The starting design is an 83-residue helical minibinder that lies across the β-strands of its target, a transcriptional regulator.

Target: MKLIVSIVNGDDAHDLTEALKQEGFQSTTISTTGGFLREGNATILIGIADDKVGAVMNVIRENCHRRTQYVNPLPPVMEPGELYMPNPVEVEVGGATIFVLNVERAERV

Starting binder: SRERLLERLRALAAEVVAHPEKADELIERALKIAESDDKEDFVYAVAALIVITDIKLAGGRDLPEKDLEKILDEARKFIDRIQ

Co-folded model of the target and the binder:
């Protein structure tokens, strides 16, 4: 049996938790910098059988992978007749730190 | 004991803040402790991985004291939840 400890961007925590639930995996979320309603980090714990570790890792990778997105800056106050020309900024979002630990013995109530 | 675990985590957190370049080494030590058959060692190891990683991601040396206390409080909640 394995314990997966994933520390993810807080923005990804909800989608990750929902994706894990959709695949039939239970998880426990621990917030570390102001609750998972904030943009800080979230810690998500997943207890899983050894043969399911690969499936869980794929779910995490798909929902928390480091990726580039184009975002439009907030438009300035526009003058009448002025055309707003978005200049998207490329940003890196997501990412996860994942530890896979052996669980010799676990009890659940 | 819970109090002993929290004292160890506070000392570890102080070490990571003072020496952020050691974070990877300290993670490796925690991973070795996680191989223990002892439940208290395992609980400590998981809490340590969380604390070290959160401090590392938050910028280490520049971490405000209130944010460090939040990290330690969340580690306390983790310990309470699985014991």

Binder helix 3 supplies most of the contact, setting Phe42, Val46, Leu49, Ile50 and Thr53 against a largely hydrophobic surface that includes target Leu3, Ile7, Phe99 and Leu101. Helix 2 also reaches Phe99, while helix 4 follows the target strand from Thr28 to Thr32. All structures and outcomes here are computed, with no experimental backing. Swaps always alter the binder, and the starting design is the first running best.

## Round 1

Binder Thr53 rests on target Ile7 and Thr97, and Asp54 hydrogen-bonds to target Thr32. p.Thr53Ile+p.Asp54His: a far worse binder, by prediction. No reliable complex emerges. Extra bulk at adjacent interface positions may be responsible.

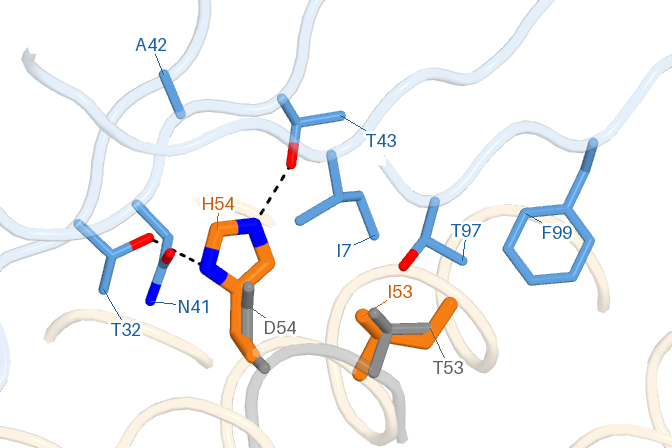
p.Thr53Ile+p.Asp54His near target Ile7, Thr32 and Thr97, with old side chains gray, new ones orange and target residues blue. These views use one predicted model apiece and draw its polar contacts as dashes; the discussion ignores those that don't recur across predictions.

## Round 2

Consider p.Phe42Pro+p.Leu57Gln, where Phe42 covers target Leu3 and Leu101, and Leu57 grazes target Ile7 and Asn41. The pair severely hurts predicted binding, leaving the binder's placement uncertain. Proline removes an aromatic contact and can disrupt a helix, making it the likelier cause.

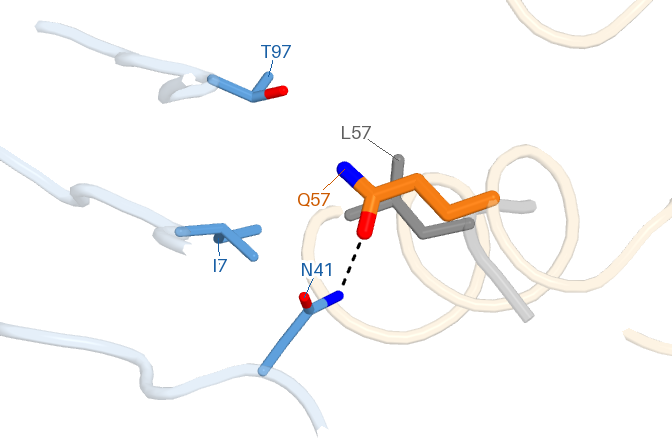
p.Leu57Gln beside target Ile7, Asn41 and Thr97.

## Round 3

Binder Asp37 sits near the like charge of target Glu104, and Leu57 skims target Ile7 and Asn41. The predicted binding call for p.Asp37Glu+p.Leu57Ile is essentially no change. Ile57 settles against target Asn41 and binder Glu74 hydrogen-bonds to target Thr43, but Glu37 preserves the unfavorable charge pairing.

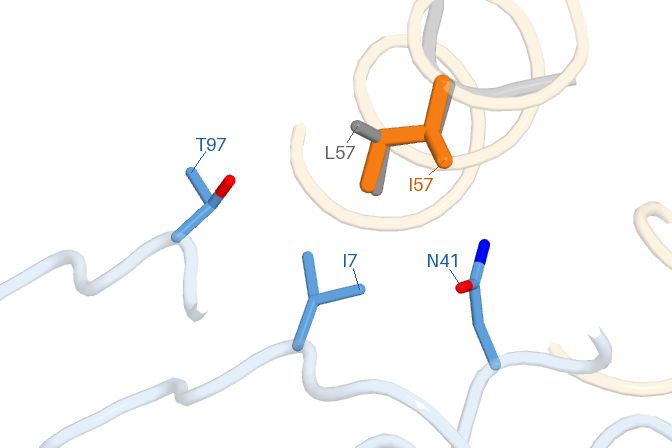
p.Leu57Ile beside target Ile7, Asn41 and Thr97.

## Round 4

Binder Leu31 brushes target Phe99 and Leu101, while Arg81 lies against target Thr28. What p.Leu31Val+p.Arg81Ala does is sharply reduce predicted binding. The binder repositions, with Val31 meeting target Leu101 and Glu35 hydrogen-bonding to target Asn102. However, Phe42 leaves Leu101 and Ala81 makes no lasting contact, losses that may outweigh the additions.

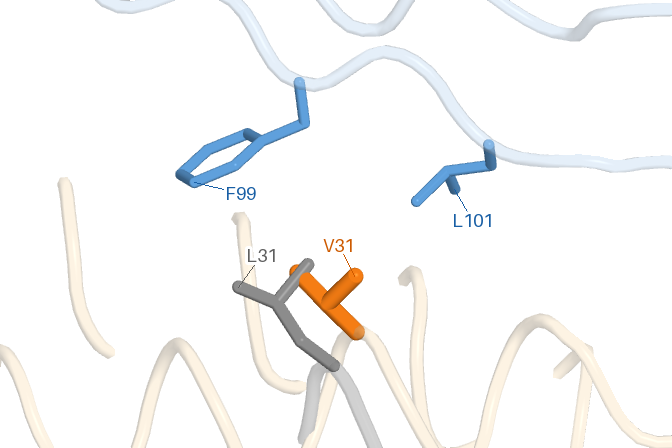
p.Leu31Val beside target Phe99 and Leu101.

## Round 5

Binder Ala34 lightly meets target Leu101 and Asn102, and Asp54 bonds to target Thr32. p.Ala34Met+p.Asp54Ser leaves the predicted hold far looser than the running best's. No dependable arrangement is found. Methionine may crowd its site, or serine may be too short to replace aspartate.

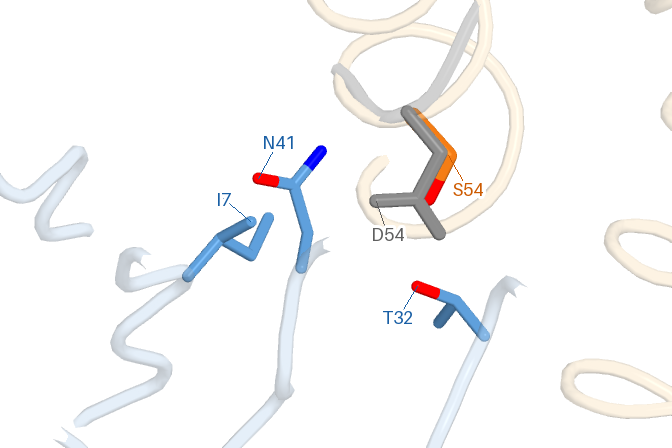
p.Asp54Ser, overlaid on the earlier pose, near target Ile7, Thr32 and Asn41.

## Round 6

Binder Leu31 is again at the fringe of target Phe99 and Leu101, with Arg81 on target Thr28. The short version for p.Leu31Phe+p.Arg81Asn: likely much worse binding. Phe31 engages both hydrophobic residues, but Asn81 only skims target Thr28 and Ile30. As in round 4, shortening Arg81 may be costly, though position 31 changes both times.

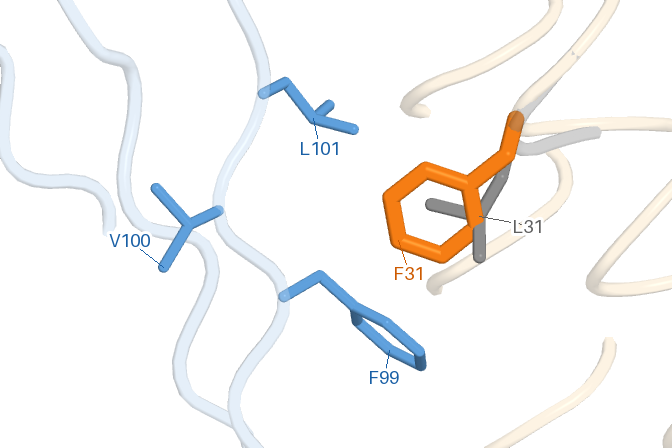
p.Leu31Phe beside target Phe99, Val100 and Leu101.

## Round 7

Binder Ile27 leans on target Phe99, and Asp54 bonds to target Thr32. p.Ile27Arg+p.Asp54Lys: no appreciable change in predicted binding. Arg27 keeps only faint contact, while Lys54 reaches target Ile7 and hydrogen-bonds to the Asn41 backbone. Binder Lys77 also bonds to the backbone of target Ser31. Gains and losses may cancel.

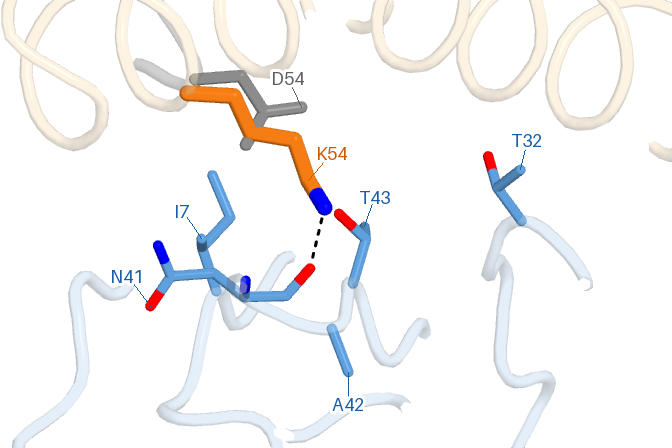
p.Asp54Lys among target Ile7, Thr32, Asn41 and Thr43.

## Round 8

Consider p.Leu49Met+p.Leu57Ile, where Leu49 nestles against target Phe99 and Leu101, and Leu57 grazes target Ile7 and Asn41. The pair badly hurts predicted binding. Met49 keeps the same partners and Ile57 meets Asn41, so contacts do not explain the loss. Since round 3 tolerates Ile57, suspicion falls on the more flexible methionine.

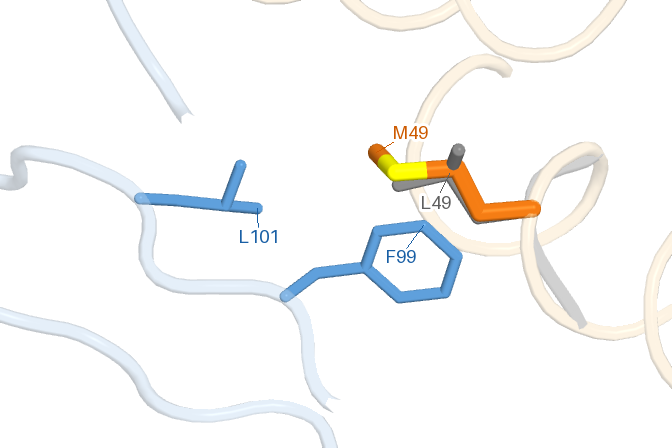
p.Leu49Met beside target Phe99 and Leu101, with the old binder overlaid on the new pose.

## Round 9

Binder Ile27 and Leu49 share target Phe99, and Leu49 also touches target Leu101. The predicted binding call for p.Ile27Tyr+p.Leu49Trp is a loss. Both rings retain those partners, but the binder moves. Helix 4 gains contacts at target Ser31 and Thr32, while its Phe78 leaves target Ile30. The bulkier pair probably forces a poorer overall fit.

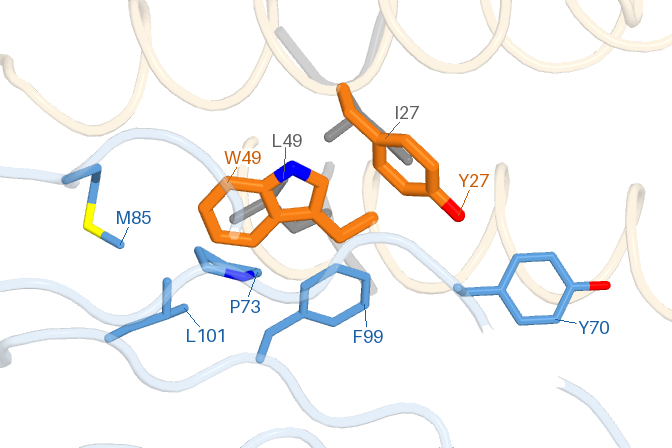
p.Ile27Tyr+p.Leu49Trp near target Phe99 and Leu101, with the old binder overlaid on the new pose.

## Round 10

Binder Asp54 bonds to target Thr32, and Glu74 lies along target Ser31 and Thr32. What p.Asp54Glu+p.Glu74Lys does is boost predicted binding, making this the running best.

Glu54 hydrogen-bonds to target Asn41, while Lys74 spans target Ile30 to Thr32 and bonds to the Asn41 backbone. Binder Lys70 and Lys77 add contacts at target Thr32 and Ser31, respectively. Lysine plausibly suits this region because its long stem can lie along the strand while its amine finds a backbone carbonyl. Neither swap is tested alone.

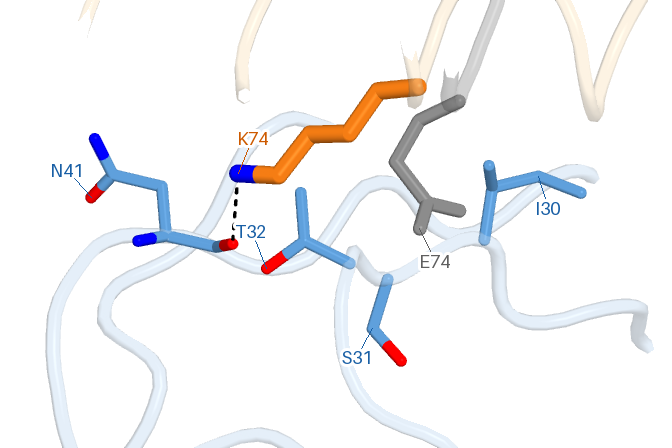
p.Glu74Lys beside target Ile30, Ser31, Thr32 and Asn41.

## Round 11

Binder Leu31 brushes target Phe99 and Leu101, and Glu54 now bonds to target Asn41. p.Leu31Phe+p.Glu54Leu leaves the predicted hold much looser, with no trustworthy complex. Leucine's side chain cannot hydrogen-bond, but Phe31, also present in round 6, may share responsibility.

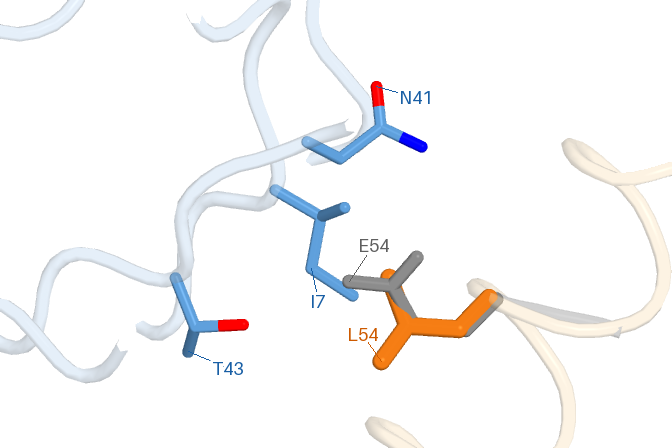
p.Glu54Leu, overlaid on the earlier pose, near target Ile7, Asn41 and Thr43.

## Round 12

Binder Leu49 contacts target Phe99 and Leu101 closely, and Leu31 does so loosely. The short version for p.Leu31Glu+p.Leu49Met: likely worse binding. Met49 keeps both partners, while Glu31 only grazes Phe99. A carboxylate probably suits this hydrophobic patch poorly, and methionine is again suspect.

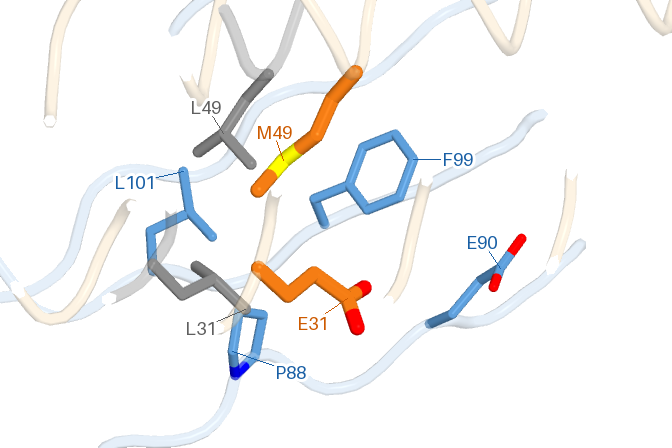
p.Leu31Glu+p.Leu49Met near target Pro88, Glu90, Phe99 and Leu101.

## Round 13

Binder Glu54 bonds to target Asn41, and Asp73 skims target Thr32. p.Glu54Asn+p.Asp73Asn: about the same predicted binding. Asn54 makes only light contact with target Ile7, Asn41 and Thr43, Asn73 stays peripheral, and binder Lys74 leaves target Ser31. The hydrogen bond from position 54 therefore seems dispensable.

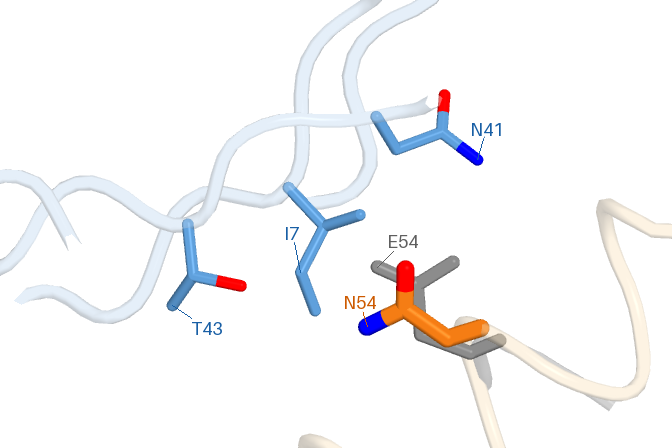
p.Glu54Asn near target Ile7, Asn41 and Thr43.

## Round 14

Consider p.Ile27Trp+p.Asp73Ser, where Ile27 rests on target Phe99 and Asp73 is marginally in touch with target Thr32. The pair greatly hurts predicted binding, and no credible placement remains. Position 73 contributes little contact, so tryptophan's bulk is the more plausible cause.

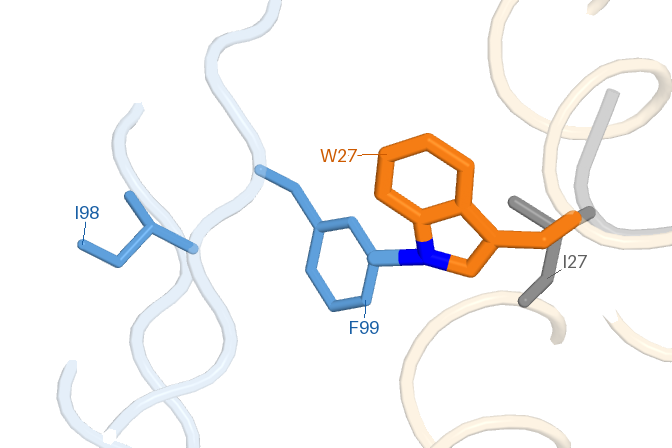
p.Ile27Trp beside target Ile98 and Phe99.

## Round 15

Binder Ile27 leans on target Phe99, and Glu54 bonds to target Asn41. The predicted binding call for p.Ile27Leu+p.Glu54Leu is a large loss. Again the complex is unresolved. This second collapse with Leu54, now beside a conservative swap, suggests that leucine fits badly near the polar target residues Asn41 and Thr43.

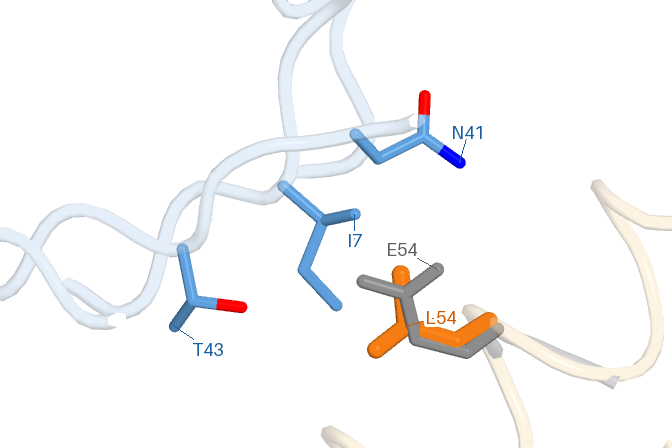
p.Glu54Leu, overlaid on the earlier pose, beside target Ile7, Asn41 and Thr43.

## Round 16

Binder Glu54 bonds to target Asn41, while Ala75 has no persistent target contact. What p.Glu54Asn+p.Ala75Thr does is raise predicted binding, giving a new running best.

Asn54 stays in light contact, and Thr75 brushes target Ile30 and Leu45. The binder reseats, bringing Ala34 onto target Leu101, Phe42 onto target Asn102 and Ile50 onto target Val5, while Lys70 and Lys74 leave target Thr32. Asn54 brings no gain in round 13, so Thr75 may encourage the new fit, although it is never tested alone.

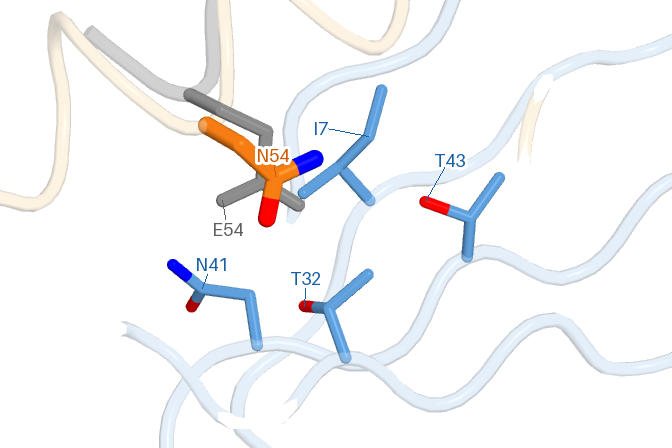
p.Glu54Asn near target Ile7, Thr32, Asn41 and Thr43.

## Round 17

Binder Leu68 has no steady partner on the target, and Arg81 now only skims target Gln26 to Thr28. p.Leu68Ile+p.Arg81Gln leaves the predicted hold about as it was. Ile68 remains uninvolved and Gln81 grazes Gln26. In this orientation, position 81 appears to matter little.

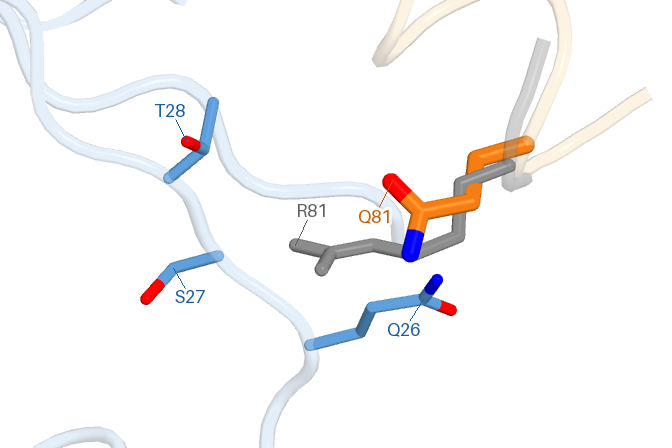
p.Arg81Gln near target Gln26, Ser27 and Thr28.

## What the target favors

The overall best is the round 16 design, carrying p.Asp54Asn+p.Glu74Lys+p.Ala75Thr. Its interface is confidently modelled, and its predicted binding is far better than the start's.

Final binder: SRERLLERLRALAAEVVAHPEKADELIERALKIAESDDKEDFVYAVAALIVITNIKLAGGRDLPEKDLEKILDKTRKFIDRIQ

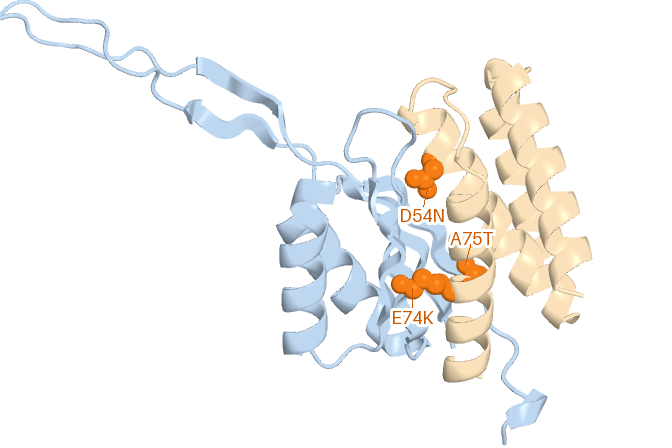
The final complex, with the target pale blue, the binder pale orange and side chains that differ from the start as orange spheres.

The predictions favor keeping the binder's hydrophobic center: Phe42 and Val46 on target Leu3, Ile27 and Leu49 on target Phe99, small Ala34 on target Leu101, and Ile50 on target Val5. Thr53 covers target Ile7 and Thr97.

Along helix 4, they favor hydrogen-bonding side chains beside hydrophobic ones. Binder Lys70 and Lys74 bond to the backbone of target Ser31 and Thr29, respectively, and Asp67 bonds to target Thr33. Thr75 sits near target Ile30, and Phe78 spreads across target Leu3, Thr28 and Leu45. Binder position 54 accepts aspartate, glutamate, asparagine or lysine, but polarity is no guarantee, since the serine and histidine variants fare badly.

Because swaps come in pairs, the cautions are inferences. The predictions argue against proline at binder position 42, large rings at 27, methionine or tryptophan at 49, leucine at 54, and replacing Leu31.